# Substitutions in a minibinder against a Meloidogyne C6 domain-containing protein

The target was a C6 domain-containing protein from Meloidogyne.

Target sequence: MTAMIAQPIPACAACSLTQLMLTPGNGMTSSTPIPSGIVTDQSGCSHLMVTCMALNGASVFMHFNINEGGPVSNPGSTLVTATLDCVGGQWMFQQGGIDRIINEINCQNEF

Starting binder sequence: SVEEQAQMARAYRQAIEELRRALRENPDSEKVRRAVREAYEVLRSIVEDFMENVEIEPEVEEEFEELEELLDELEEEIESN

Folding the sequences together gives this model.
């Protein structure tokens, strides 16, 4: 009976894409975040890349959780990519020694 | 999973439509055409990598076939402007 308690799936492999809201772009001031497939590293832990693409040659910025800032990017960048790591069953972004749980991604375009 | 693949297909389709709109609204802009081409190449690479590494579920197979057709149409539109 106790064997059901020892499930072999580690928490760092228990994330899915459905845990993220990829906010659809409006085609003018925002573009749609583009997810990769989930990739498993050598330790069996999941990773996901999400890319923001600029519209009309504009600069693009990635934001998390509606109005939180995303990865550092330069003005004029037409692509921004973030790698999310599955930690404890949640997608996490690590930046500057700070870990954030990511539930939503949006791509803002500046013309 | 089917739900994950459907979510991916929807994001890819939306991105294609956004690029087509940018081209159609800016037909004489070389800057816009170049930006759309760069984004198209990245997007196509992402879609192809996904389709090569993931077995597409029968429920969404038609959607991914349509994506490949839309990408081809977008490339033709980029080249014709």
């Amino acid at each position: 009976m106790t064997a059901m308690i020892a499930q072999p799936i580690p928490a760092c492999a228990a994330c899915s894409l459905t845990q993220l809201m990829l906010t659809p772009g409006n085609g003018m001031t925002s573009s749609t975040p583009i997810p990769s497939g989930i990739v498993t590293d050598q330790s069996g832990c999941s990773h996901l890349m999400v890319t923001c693409m600029a519209l009309n040659g504009a600069s693009v910025f990635m934001h998390f959780n509606i109005n939180e800032g995303g990865p550092v990017s330069n003005p004029g960048s037409t692509l921004v990519t973030a790698t999310l790591d599955c930690v404890g069953g949640q997608w996490m972004f690590q930046q500057g020694g700070i870990d954030r749980i990511i539930n939503e991604i949006n791509c803002q375009n500046e013309f | 999973s089917v739900e994950e693949q459907a979510q991916m297909a929807r994001a890819y389709r939306q991105a294609i439509e956004e690029l087509r709109r940018a081209l159609r609204e800016n037909p004489d802009s070389e800057k816009v055409r170049r930006a759309v081409r760069e984004a198209y190449e990245v997007l196509r690479s992402i879609v192809e990598d996904f389709m090569e590494n993931v077995e597409i579920e029968p429920e969404v197979e038609e959607e991914f076939e349509e994506l490949e057709e839309l990408l081809d149409e977008l490339e033709e539109e980029i080249e014709s402007n």

Every structure and binding outcome here was predicted from a model of the interface, and none was measured.

## Step 1: L43V

Leu43, on the binder's second helix, lay against target Ile34 and Met53. Shortening it to valine was computed to be highly unfavorable, so the starting design remained the template, the best design so far.

Val43 still reached Met53 but lost Ile34. On the first helix, binder Met8 also let go of target Pro35, and binder Arg21 of target Asn26 and Met28. A short, beta-branched side chain may have changed how the helices sat on the target.

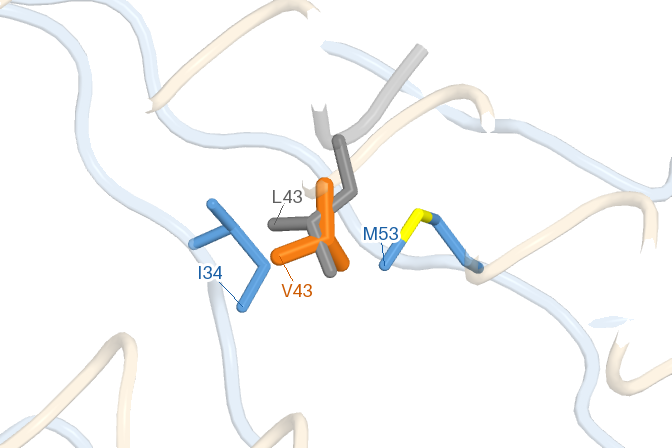
L43V beside target Ile34 and Met53, with the old side chain in gray, the new one in orange and target residues in blue. In every panel, a dashed line is a polar contact in that particular model; the discussion ignores those that don't recur across predictions.

## Step 2: Q7M

Gln7, on the binder's first helix, touched target Leu17 and hydrogen-bonded to the backbone of Leu20. Methionine here was predicted to improve binding and entered the template.

Met7 gave up that hydrogen bond and rested against target Leu17 and Thr18, while binder Glu4 gained a hydrogen bond to target Ser16. A flexible nonpolar chain probably suited the surface around Leu17, and the new Glu4 bond may have contributed.

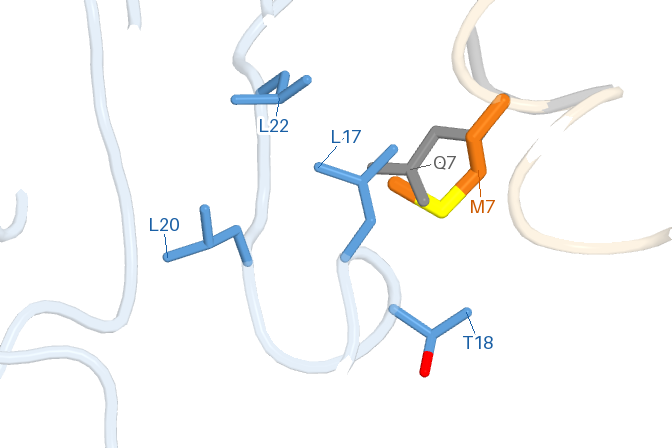
Q7M with target Leu17, Thr18, Leu20 and Leu22.

## Step 3: Y12W

Binder Tyr12, on the first helix, leaned on target Ile34 and hydrogen-bonded to the backbone of Pro35. With tryptophan the modelled interaction got stronger, and the substitution was kept.

Trp12 preserved the backbone bond, presumably through its indole NH, but not the Ile34 contact. Binder Leu19 now met target Met53, whereas binder Met8, Val42 and Ile46 parted from target Pro35, Met53 and Ile34, respectively. These contacts did not readily explain the gain.

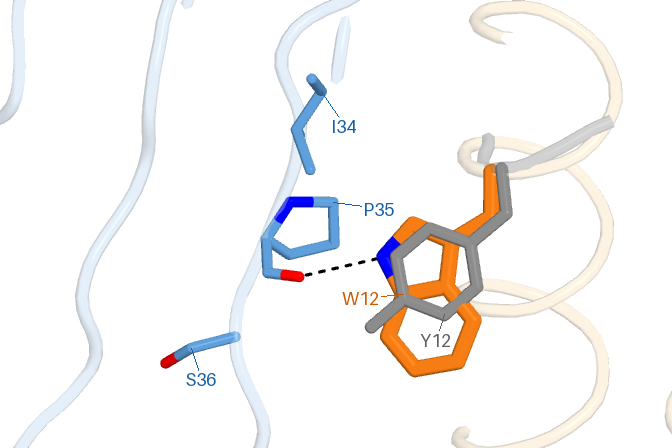
Y12W with target Ile34, Pro35 and Ser36.

## Step 4: V32I

Val32, early in the binder's second helix, sat against target Asn56. Extending it to isoleucine was computed to be about neutral, and the template kept valine.

Ile32 touched the same asparagine, and binder Lys31 picked up target Ala58. An extra carbon apparently had little to offer this polar loop residue.

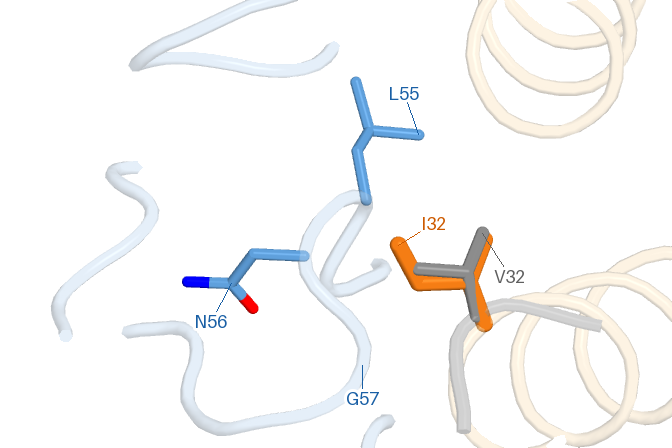
V32I near target Leu55, Asn56 and Gly57.

## Step 5: E18L

From the first helix, binder Glu18 hydrogen-bonded to the backbone and side chain of target Thr32 and also contacted Gly25, Gly27, Ser31 and Leu55. Leucine was predicted to destabilize the complex severely and was dropped.

Leu18 retained only Ser31 and Leu55. Its hydrocarbon side chain could not replace the carboxylate's bonds to Thr32, which was the likely cost. A new hydrogen bond from binder Gln14 to that threonine evidently did not compensate.

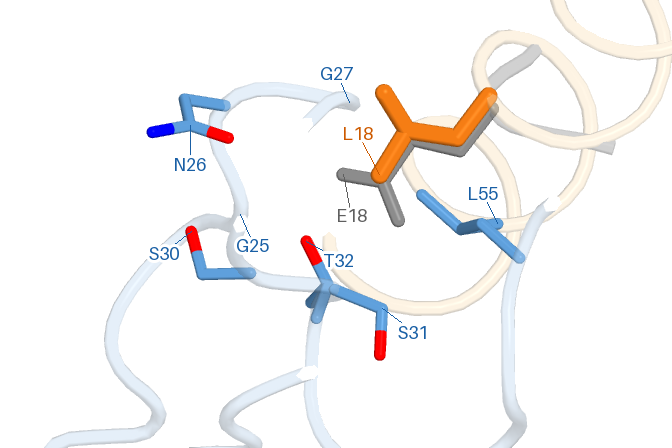
E18L among target Gly25, Gly27, Ser31, Thr32 and Leu55.

## Step 6: L43F

In the current template, binder Leu43 contacted only target Ile34. Enlarging it to phenylalanine was expected to hurt binding, so leucine stayed.

Phe43 still met Ile34 and found no new partner, so the contacts alone gave no explanation. Possibly the flat, rigid ring fitted this space less comfortably than leucine.

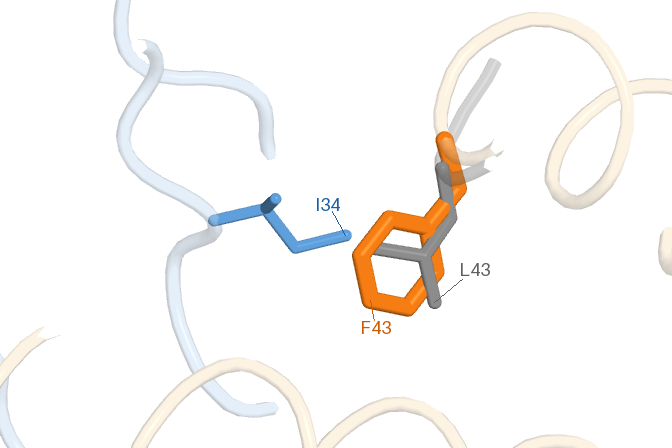
L43F next to target Ile34.

## Step 7: L43A

The same binder leucine, resting on target Ile34, was cut back to alanine. The modelled interaction got weaker, and the template was unchanged.

Ala43 only grazed Ile34. Binder Trp12 came into contact with that isoleucine, while binder Ala11 lost target Pro35. Because alanine suits helices well, lost nonpolar bulk seemed a likelier cause than a weakened helix.

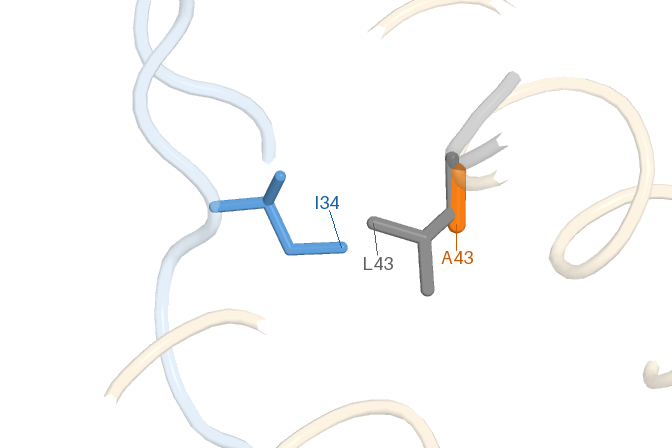
L43A next to target Ile34.

## Step 8: L43Q

Glutamine, similar in size but polar, then replaced binder Leu43 opposite target Ile34. This was predicted to impair binding and was not carried forward.

Gln43 made only glancing contact with target Ile34 and Met53, and Met53 exchanged binder Leu19 for Val42 as a partner. An amide was probably a poor match for these nonpolar side chains. Together, the variants suggested that both the shape and the hydrophobicity of leucine mattered.

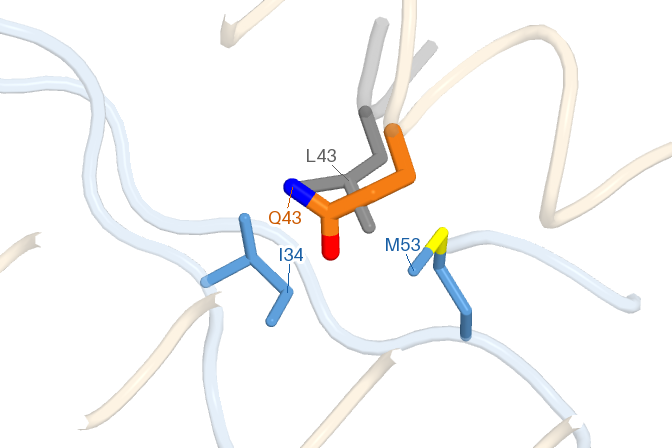
L43Q with target Ile34 and Met53.

## Step 9: E4F

Glu4, near the binder's N terminus, nestled against target Ser16 and Leu17, hydrogen-bonding to the serine and to the leucine's backbone. Phenylalanine was computed to be strongly unfavorable, and glutamate was retained.

The variant could not be placed reliably on the target, so its contacts could not be read. A phenyl ring cannot make glutamate's hydrogen bonds, and their loss may have unmoored this end of the helix.

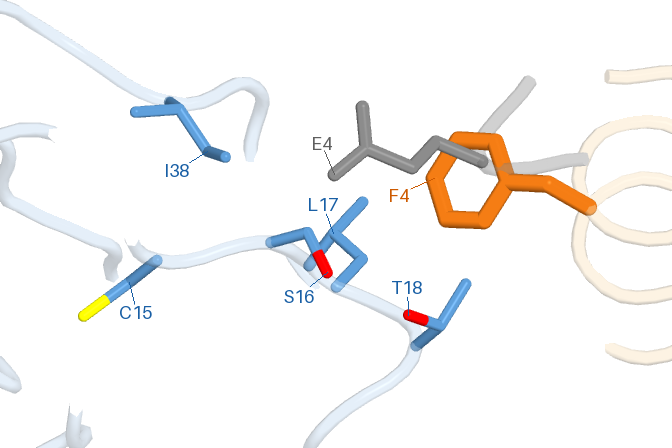
E4F with target Cys15, Ser16, Leu17, Thr18 and Ile38.

## Step 10: V42L

Val42, on the binder's second helix, by now just brushed target Leu79. Leucine in its place was predicted to stabilize the complex and joined Met7 and Trp12 in the template.

Leu42 settled against target Thr51. Elsewhere, binder Glu18 reached target Met53, and the binder's loop residue Asn26 hydrogen-bonded to target Asn56. The longer side chain plausibly bridged a gap to the target's strand, and leucine's greater preference for helices may also have helped.

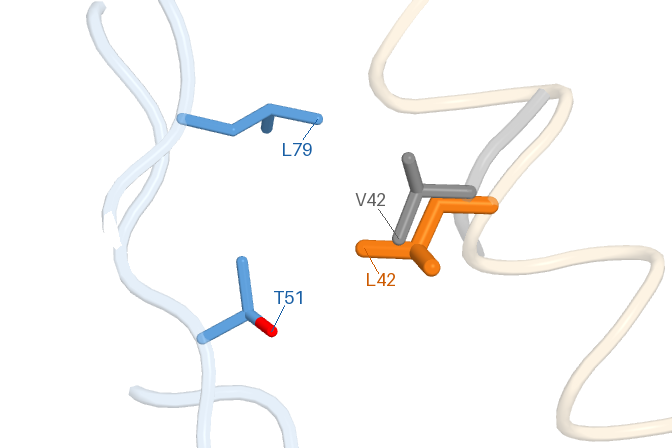
V42L with target Thr51 and Leu79.

## Step 11: Q14S

Binder Gln14, on the first helix, touched target Thr32. Trimming it to serine left predicted binding essentially unchanged, and the template kept glutamine.

Ser14 still contacted Thr32, which suggested that neither the length nor the amide of glutamine was needed here.

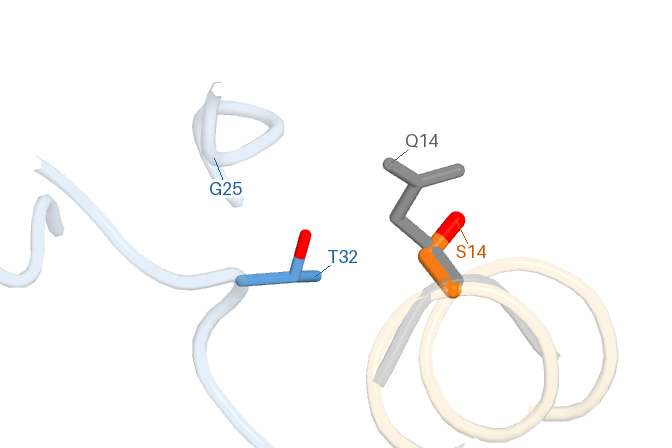
Q14S with target Gly25 and Thr32.

## Step 12: R21A

Arg21, late in the binder's first helix, hydrogen-bonded to the backbone of the target's Asn26. Alanine was expected neither to help nor to hurt appreciably, and arginine stayed.

Ala21 had no persistent contact with the target. The lost bond was probably worth little, as is common when a long, mobile side chain must compete with water for its partner.

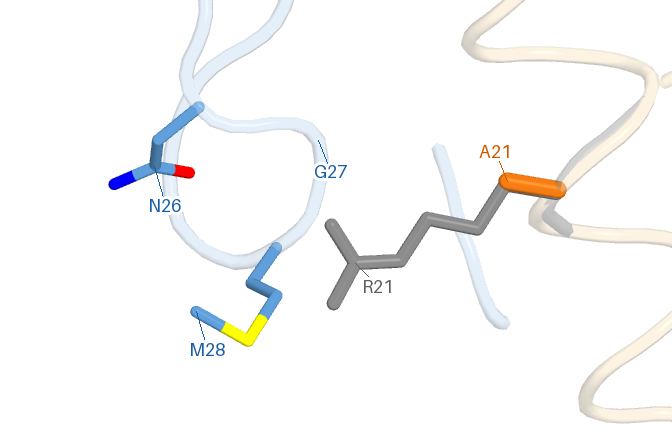
R21A near target Asn26, Gly27 and Met28.

## Step 13: A22H

Ala22, next along the binder's helix, lay just within reach of target Leu55 and Asn56. With histidine the modelled interaction got much weaker, and the substitution was discarded.

His22 pressed against both residues and hydrogen-bonded to their backbones. However, binder Met7 lost target Leu22, and binder Glu18 lost target Gly27 and Met53. The ring may have wedged the helix out of position, gaining local contacts at the expense of the overall fit.

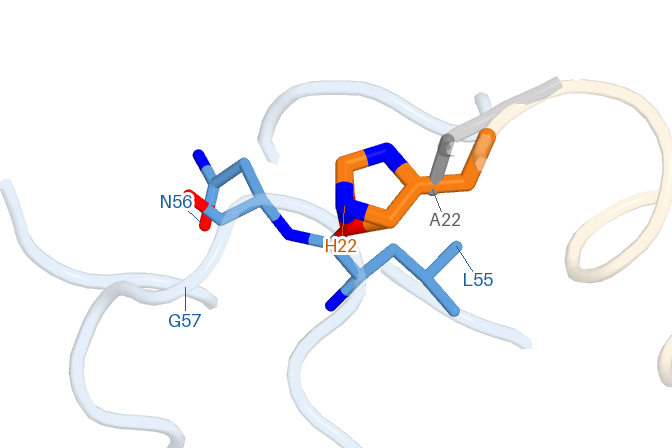
A22H beside target Leu55, Asn56 and Gly57.

## Step 14: E4R

Arginine reversed the charge of binder Glu4, which hydrogen-bonded to target Ser16 and the backbone of Leu17. The change was predicted to impair binding greatly, so the template stood.

Arg4 kept a hydrogen bond to Ser16 but lost Leu17 entirely, and binder Glu18 lost target Gly27. Glutamate probably accepted a hydrogen bond from the Leu17 backbone NH, a role that neither an arginine nor a phenylalanine side chain could fill.

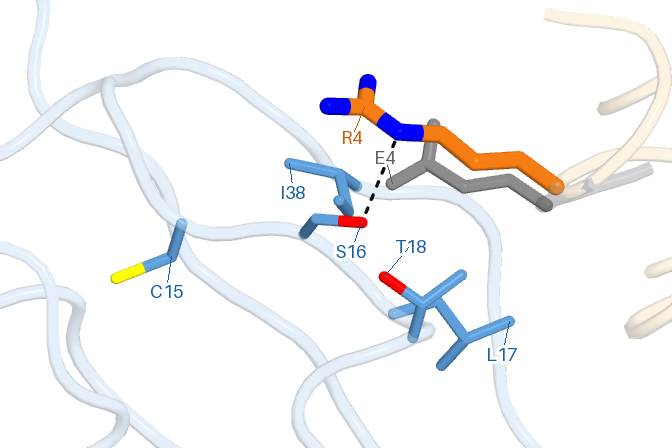
E4R with target Cys15, Ser16, Leu17, Thr18 and Ile38.

## Step 15: M8V

Binder Met8, on the first helix, rested on target Leu17. Valine was computed to make little difference and was not adopted.

Val8 contacted target Pro35 instead, apparently trading one nonpolar partner for another of similar value.

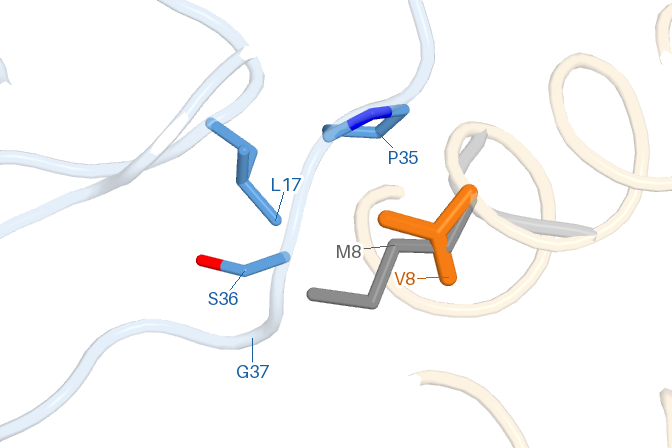
M8V with target Leu17, Pro35, Ser36 and Gly37.

## Step 16: M7I

In the template, binder Met7 lay across target Leu17, Thr18 and Leu22. With isoleucine the modelled interaction stayed about as strong, and methionine remained.

Ile7 held only Thr18, while binder Ala15 gained target Met53. That gain may have offset the losses, or nonpolar character may have mattered more here than exact shape.

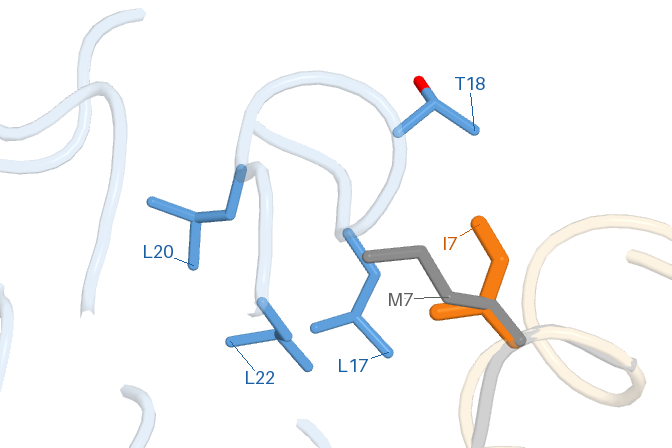
M7I with target Leu17, Thr18, Leu20 and Leu22.

## The resulting design: Q7M/Y12W/V42L

The best design overall carried Q7M/Y12W/V42L. Its interface was modelled with confidence, and its predicted binding was much stronger than that of the starting design.

Final binder sequence: SVEEQAMMARAWRQAIEELRRALRENPDSEKVRRAVREAYELLRSIVEDFMENVEIEPEVEEEFEELEELLDELEEEIESN

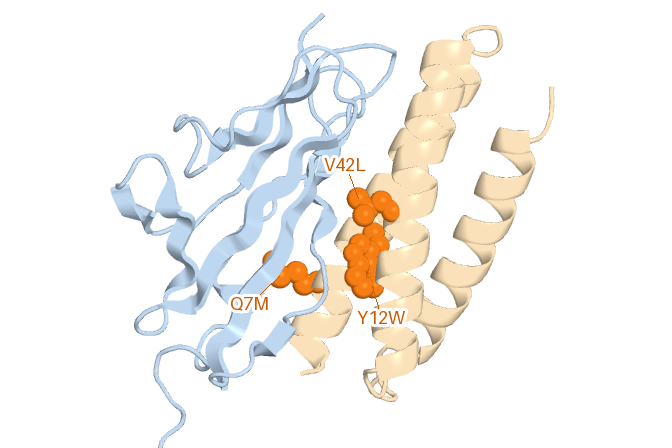
The whole final complex, with the target in pale blue, the binder in pale orange and the Q7M/Y12W/V42L side chains as orange spheres.

## What this target wanted from a binder

The predictions favored glutamate at binder positions 4 and 18, hydrogen-bonded to target Ser16 and Leu17 and to target Thr32, respectively. They also favored leucine at 43, facing target Ile34, over every smaller, aromatic or polar alternative tried. The computed gains came from a nonpolar residue at 7 beside target Thr18, where methionine and isoleucine were comparable, from tryptophan at 12 by the target's Pro35 backbone, and from leucine at 42 reaching target Thr51.

Binder positions 8, 14, 21 and 32 each tolerated the one substitution tried. The predictions argued against replacing either anchoring glutamate with a hydrophobic residue, reversing the charge at 4, or putting histidine in place of the small Ala22, even though it made new hydrogen bonds.